Client: The target is TW312, a UPF0102 protein from Tropheryma whipplei. The site spans several strands and the helices and loops beside them, and the binder is an antibody Fv.

Target sequence: MTHDVSKYALGRIAEDKACNYLSVNGYIVLDRNWYCRFGELDIIARKNGVIVAVEVKGGKRNADYPICNITVKKLSKLTFLLKAWLHENKLNEFCIDLRIDAVSVTFIPELQIRHFVGIL

Starting antibody: VH: QVQLQQSGPRLVRPSQTLSLTCAISGDSVSSPGLSWSWIRQSPSRGLEWLGRTQVRSGITNDYAVSVKSRITVNPDTSRNQFTLQLNSVTPEDTALYYCARSSILERAFAIWGQGTLVTVSS VL: QSALTQPASVSGSPGQSITISCTGTSSDVGKLLIVSWYQQHPDKAPKVLLYENTKRASGVSSRFSGSKSGNTASLTISGLQAEDQADYHCSSIIGGRYTVFGGGTKLTVL

Backbone model:
């Protein structure tokens, strides 16, 4: 019988796996689980002068691949939130390239991590 | 000029709660982009980061796995300080305790308190 | 046991250069290449020397330099002076959230 993993534990584990993946691929993870009154960001990272908000999508099975659910409306919200994060940290958005990425993490039948750079 | 001043008891009995306070001058515990940590040092384990608090729209805390079941770090914006509470202490919690400030951008501890030696014994 | 491995001790004579290594010991740390370095004199709090592997903190002498190769970061102290006798610690952040320290290196100036 397969072990039942709670959605909270799965989401937390998926985010930890995403951060490790990003670090191995040369990203410096600056912040996690940042939130304000308008929403939240999962991961904020930097590579080669680009600051990236990374949306993490966790799923139990590989067939539950959720990345196709990121809408233009969601992308606009994430971009707004990333600019709010910059402002909170006193960073000048006119001097910094910004990007929104997604990372999907699924566990069954085996751990699979997919990184989608520059989603639109 | 930013300074961190520690206070709290230096002797704690086993099974009790270790409580320390770090008072901040020259900065605010709620300053954006800053985080506030507790770090301890012992001969057997060296430097050991225990946990961190960040004051934002709310409070975000991160705790080391080794102590996460027993630790609480609380900011206090009205007194401009942050505290450590470590429950159910044992003699293995005997250490020199430091508070420290870091920033998200530098990710290093640039400002440290003076240290408080806490002994846990009967 | 520490996720970052440092030599327990190193020694050198005044004027020499010495190097202290900091090596990741697991897949969670060994490829996390962002290391900070601290100097600690007896009875004092650690003082940051370097961050992001090579960047000197404000007021730190150019005699302190950093480098990395693969999963090993290095602190080099050139023109060794008596005042450099201290403990040296490396640190890194796992997953952008969890700080780890190396075991520390005692530098003796002969």
């Amino acid at each position: 019988m397969t072990h039942d993993v709670s959605k909270y534990a799965l989401g937390r584990i998926a985010e930890d796996k995403a951060c490790n993946y990003l670090s191995v691929n040369g990203y410096i993870v600056l912040d996690r689980n940042w939130y304000c009154r308008f929403g939240e960001l999962d991961i904020i990272a930097r590579k080669n002068g680009v600051i990236v908000a990374v949306e993490v999508k966790g799923g139990k099975r590989n067939a539950d691949y959720p990345i196709c659910n990121i809408t233009v409306k969601k992308l606009s919200k994430l971009t707004f939130l990333l600019k709010a994060w910059l402002h909170e940290n006193k960073l000048n958005e006119f001097c910094i390239d910004l990007r929104i990425d997604a990372v999907s993490v699924t566990f069954i039948p085996e751990l699979q991590i997919r990184h989608f750079v520059g989603i639109l | 000029q930013v300074q961190l001043q520690q206070s709290g008891p230096r002797l704690v009995r086993p099974s009790q709660t270790l409580s320390l306070t770090c008072a901040i001058s020259g900065d605010s515990v709620s300053s954006p982009g800053l985080s506030w940590s507790w770090i301890r040092q012992s001969p057997s384990r060296g430097l050991e980061w225990l946990g961190r608090t960040q004051v934002r729209s709310g409070i975000t805390n991160d705790y080391a796995v080794s102590v996460k079941s027993r630790i609480t770090v609380n900011p206090d914006t009205s007194r401009n300080q942050f505290t450590l509470q470590l429950n159910s202490v044992t003699p293995e919690d005997t250490a020199l305790y430091y508070c420290a400030r870091s920033s998200i951008l530098e990710r290093a501890f640039a400002i440290w308190g003076q240290g408080t030696l806490v002994t846990v014994s009967s | 046991q520490s996720a970052l491995t440092q030599p327990a001790s190193v020694s050198g004579s005044p004027g020499q250069s010495i190097t202290i290594s900091c090596t990741g010991t697991s897949s969670d740390v060994g490829k996390l290449l962002i290391v900070s370095w601290y100097q600690q004199h007896p009875d004092k709090a650690p003082k940051v020397l370097l961050y992001e592997n090579t960047k000197r903190a404000s007021g730190v002498s150019s005699r302190f330099s950093g480098s990395k190769s693969g999963n090993t970061a290095s602190l080099t102290i050139s023109g060794l002076q008596a005042e450099d006798q201290a403990d040296y610690h490396c640190s890194s952040i796992i997953g952008g959230r969890y700080t780890v320290f190396g075991g520390g290196t005692k530098l003796t100036v002969l």

Consultant: The structures and binding changes here are computed from predicted interfaces, not measured. Antibody residues carry HC or LC for heavy or light chain, and unprefixed residues are the target's. Numbering is sequential along each chain. Each mutant is built on the best design so far, the template, and compared with it.

Client: LC G95 makes a backbone hydrogen bond to R32. True or false: with LC G95Y, the antibody no longer binds as well as the template.

Consultant: False; it is predicted to bind better, and becomes the template. The tyrosine keeps that bond and rests against D16. Replacing glycine may both add contact surface and steady the loop.

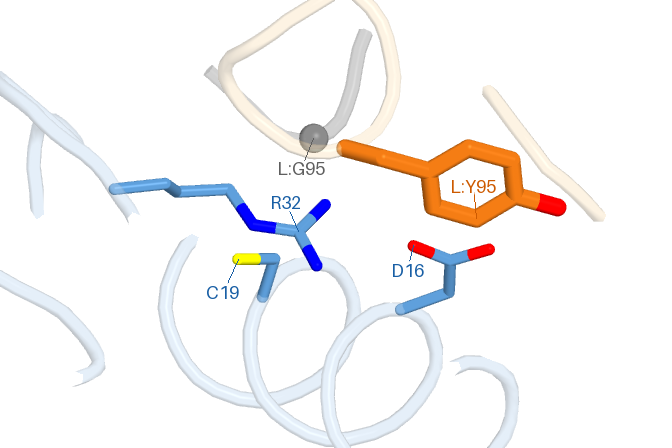
LC G95Y with the old residue in gray, the new in orange, and target D16, C19 and R32 in blue. Here and below, any dashes link polar atoms that lie close in one sampled model; only those that persist from model to model count as bonds in the text.

Client: LC S27 only grazes N20. Is binding lower or higher after LC S27W?

Consultant: Lower, by prediction. The tryptophan lies against N20 and V24, but HC R56 leaves W34, gaining a salt bridge to E88, and HC I104 loses L30. The bulky ring may shift how the antibody sits.

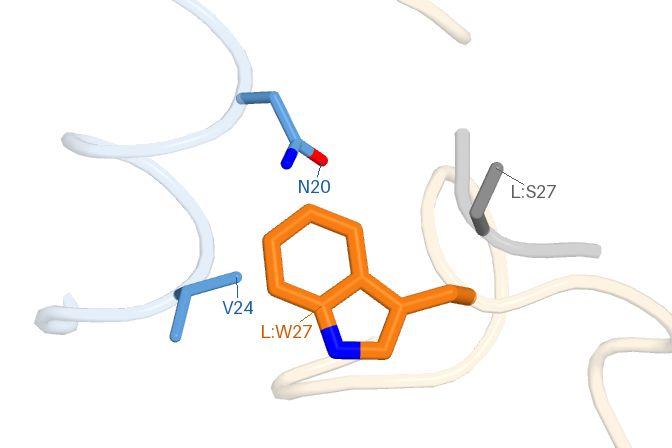
LC S27W beside target N20 and V24.

Client: LC L32 rests on S23 and V24, and LC Y95 on D16. Does LC L32G + LC Y95D loosen the antibody's hold?

Consultant: No, the modelled hold is about the same, and the template stays. The glycine only brushes S23 and V24, while the aspartate loses D16 but keeps the backbone bond to R32. A new backbone hydrogen bond from HC L105 to R46 may compensate.

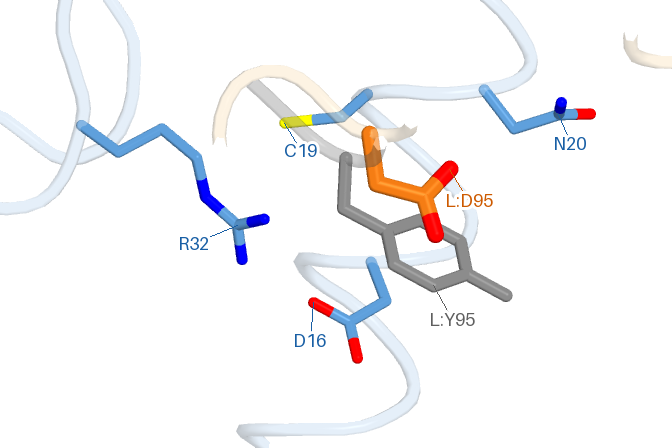
LC Y95D with target D16, C19, N20 and R32.

Client: HC P32 brushes E88, while HC R107 lies against I28 and L30 and hydrogen-bonds to the V29 backbone. Sort HC P32R + HC R107F: stronger binder, weaker binder, or no change.

Consultant: A much weaker binder in the prediction, with no reliable placement on the target. Phenylalanine cannot supply arginine's side-chain hydrogen bond, which may matter, but either swap could be responsible.

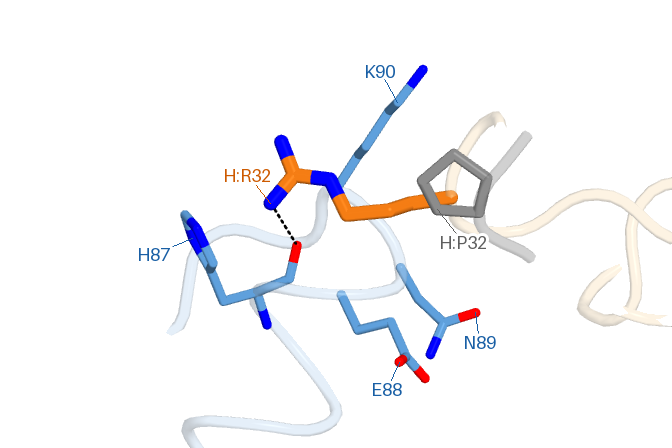
HC P32R with target H87, E88, N89 and K90.

Client: LC R97 hydrogen-bonds to N33 and sits near the like charges of R12 and R32. Label LC R97E as gain, loss, or neutral.

Consultant: A large predicted loss, leaving the pose uncertain. A negative charge looks attractive beside those arginines, but the shorter glutamate may be unable to reproduce the bond to N33.

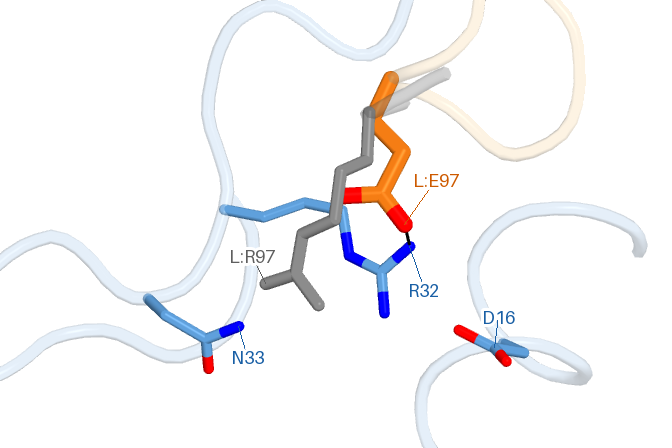
LC R97E with target D16, R32 and N33.

Client: LC D28 grazes N20, and LC Y95 contacts D16 and R32. True or false: LC D28E + LC Y95Q binds less well than the template.

Consultant: False; it is expected to bind about as well, and the template stays. The glutamate still hardly reaches N20. The glutamine keeps both of tyrosine's contacts, suggesting that they need no aromatic ring.

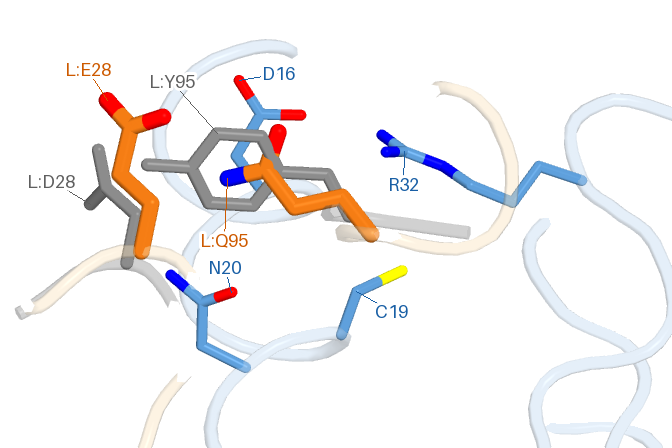
LC D28E + LC Y95Q with target D16, C19, N20 and R32.

Client: HC I104 sits against L30 and D31, while LC E52 touches I28 and forms a salt bridge with R46. Is binding lower or higher after HC I104D + LC E52Y?

Consultant: Far lower, as computed, and no trustworthy pose emerges. The aspartate would bring negative charge next to D31, and the tyrosine removes the charge that pairs with R46. Either could hurt.

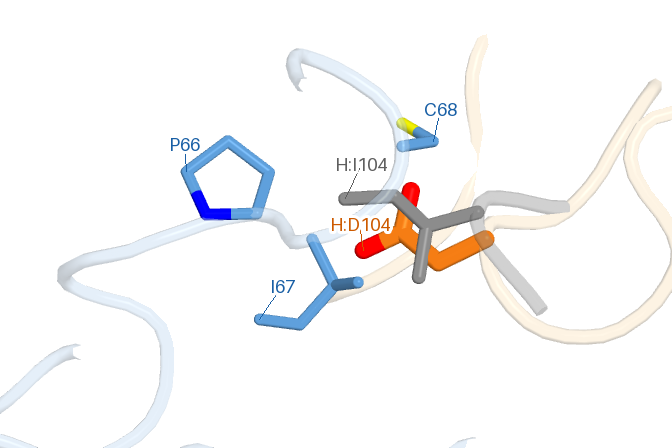
HC I104D, with the old binder laid onto the new pose and target P66, I67 and C68 drawn.

Client: Does HC I104R alone, replacing that isoleucine against L30 and D31, reduce the hold?

Consultant: Yes, the predicted hold is reduced. That is despite the arginine forming a salt bridge with D31 and a hydrogen bond to the L30 backbone. Elsewhere, LC L32 loses S23. The new polar bonds may not repay the loss of a compact hydrophobic side chain against L30.

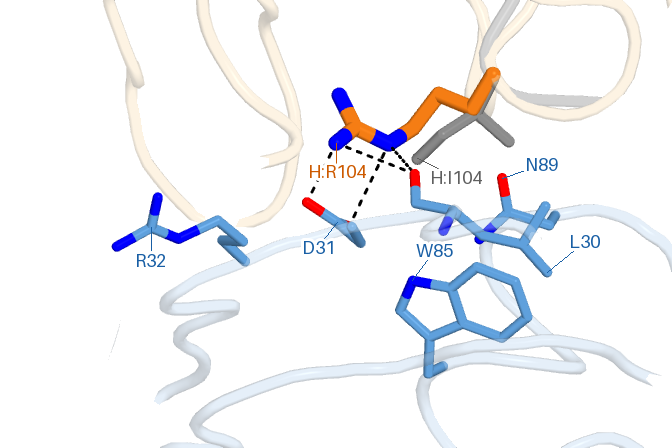
HC I104R with target L30, D31, R32, W85 and N89.

Client: HC G58 lightly touches Y35, and LC L32 rests on S23 and V24. Is HC G58Q + LC L32G a stronger binder, a weaker binder, or no change?

Consultant: A stronger binder by prediction, and both swaps enter the template. The glutamine has no consistent target contact in this mutant, and the glycine only skims S23 and V24, so the contacts do not explain the gain.

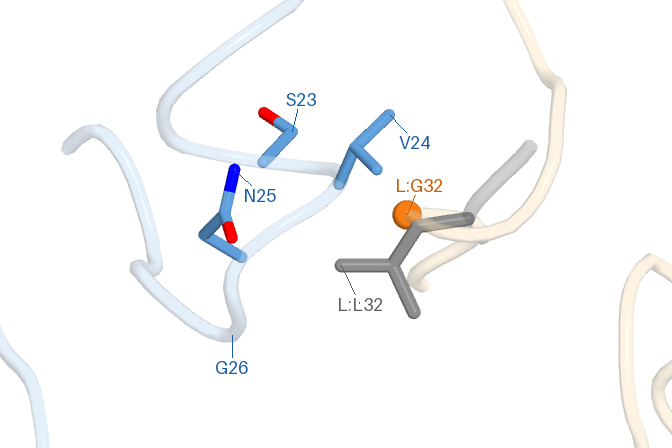
LC L32G with target S23, V24, N25 and G26.

Client: HC P32 and HC G33 just reach E88 and N89, respectively. Label HC P32Y + HC G33L as gain, loss, or neutral.

Consultant: A large computed loss, without a dependable pose. Two bulky neighbours may crowd this edge of the site or distort their own loop.

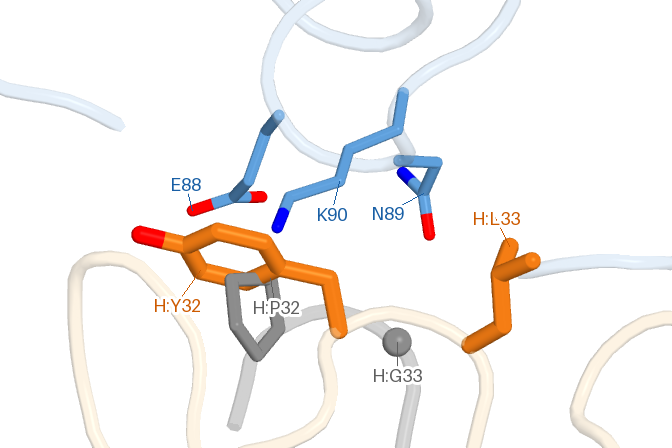
HC P32Y + HC G33L with target E88, N89 and K90.

Client: True or false: with HC G33Y alone, replacing the glycine that grazes N89, binding falls below the template's.

Consultant: False; predicted binding is about level, and the swap is not kept. The tyrosine lies against N89 and K90, but HC I104 loses L30 and LC I34 loses I28. A large residue apparently fits here, with gains and losses that may cancel.

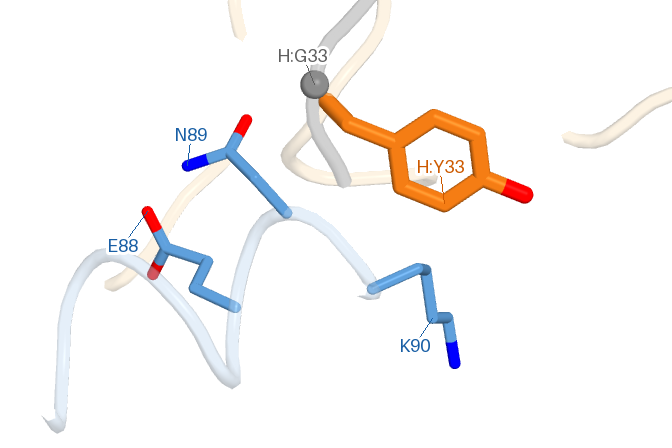
HC G33Y with target E88, N89 and K90.

Client: LC Y95 now touches D16 and N20, with its backbone bonded to R32. Is binding lower or higher after LC Y95Q alone?

Consultant: Neither; it is modelled as essentially the same, so the template stands. Glutamine preserves all those contacts, which again suggests that the ring is dispensable.

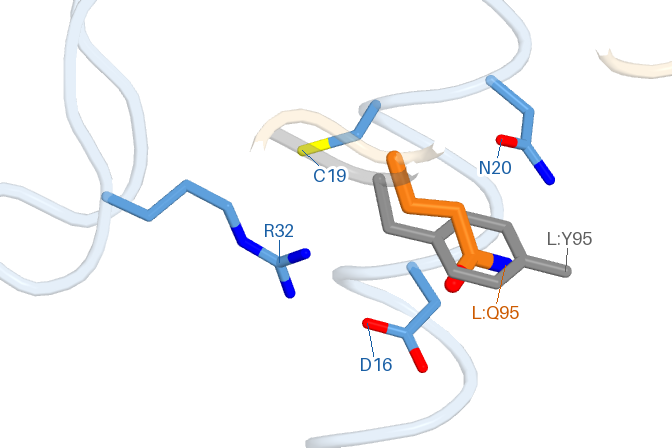
LC Y95Q with target D16, C19, N20 and R32.

Client: HC R107 rests on L30 and hydrogen-bonds to the backbone of V29 and L30, while LC G32 skims S23 and V24. Does HC R107F + LC G32N weaken the hold?

Consultant: Yes, the predicted hold is greatly reduced. The phenylalanine lies along I28, V29 and L30 without those hydrogen bonds. The asparagine bonds to the S23 backbone and touches V24, while LC Y95 loses D16. Both mutants carrying HC R107F fare badly, which casts suspicion on that swap, though neither isolates it.

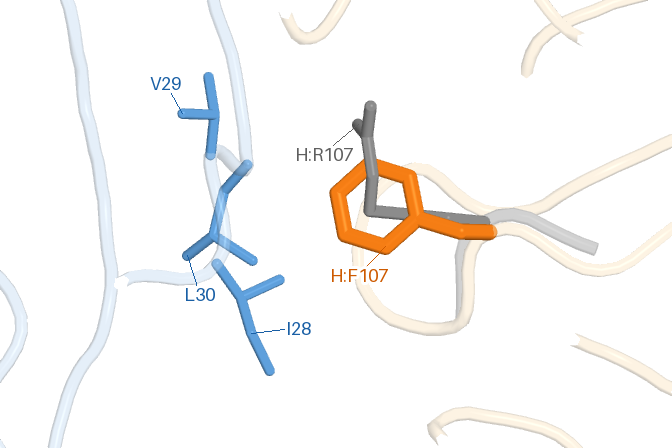
HC R107F with target I28, V29 and L30.

Client: HC P32 grazes E88, and LC Y95 contacts D16, N20 and R32. Where does HC P32G + LC Y95L belong: stronger, weaker, or no change?

Consultant: Stronger, as predicted, and it becomes the template. The leucine keeps D16 and the backbone bond to R32. The glycine only brushes E88, N89 and K90, but the HC G33 backbone now hydrogen-bonds to N89, and HC I104 reaches N89 too. Removing proline may let the loop settle closer, although the two swaps' effects cannot be separated.

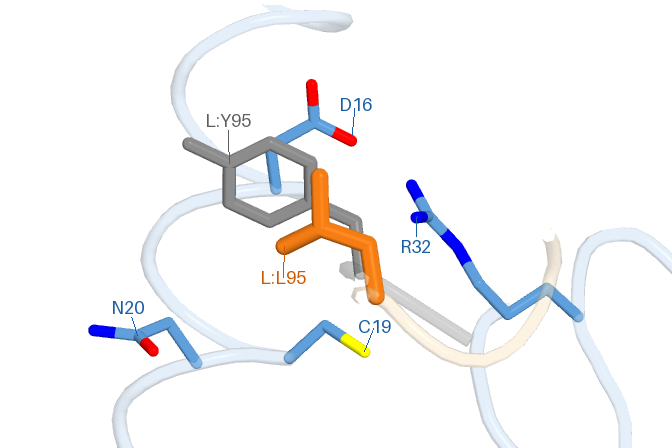
LC Y95L with target D16, C19, N20 and R32.

Client: Which design ranks best overall?

Consultant: That last mutant, which differs from the start by HC P32G + HC G58Q + LC L32G + LC G95L. It is predicted to bind far better than the start, with a confidently modelled interface.

Its sequence: VH: QVQLQQSGPRLVRPSQTLSLTCAISGDSVSSGGLSWSWIRQSPSRGLEWLGRTQVRSQITNDYAVSVKSRITVNPDTSRNQFTLQLNSVTPEDTALYYCARSSILERAFAIWGQGTLVTVSS VL: QSALTQPASVSGSPGQSITISCTGTSSDVGKGLIVSWYQQHPDKAPKVLLYENTKRASGVSSRFSGSKSGNTASLTISGLQAEDQADYHCSSIILGRYTVFGGGTKLTVL

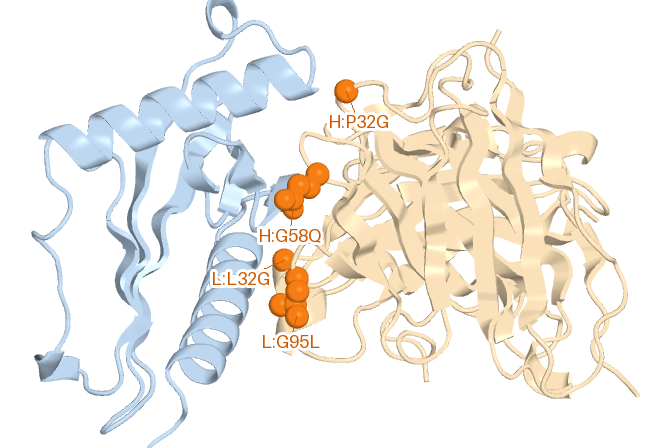
The whole final complex, with the target pale blue, the antibody pale orange, and side chains that differ from the start as orange spheres.

Client: What does this target want from a binder?

Consultant: The predictions favor hydrophobic contacts supported by well-placed charges and hydrogen bonds. In the best design, HC I104 sits against L30, D31, W85 and N89, HC L105 meets L91, and LC I34 and HC R107 meet I28. HC R56 forms salt bridges with D31 and E88, as LC E52 does with R46. LC R97 hydrogen-bonds to N33, and HC S57 and HC Q58 to Y35.

At LC 95 they favor a side chain over glycine, with the backbone bond to R32 intact; tyrosine, glutamine and leucine all serve. Glycine suits HC 32 and LC 32, though each arrives with a partner swap.

They disfavor charge at HC 104, glutamate at LC 97, tryptophan at LC 27, and bulk at HC 32 and HC 33 together. Keeping HC R107 and LC E52 also looks prudent, though that evidence comes only from paired swaps.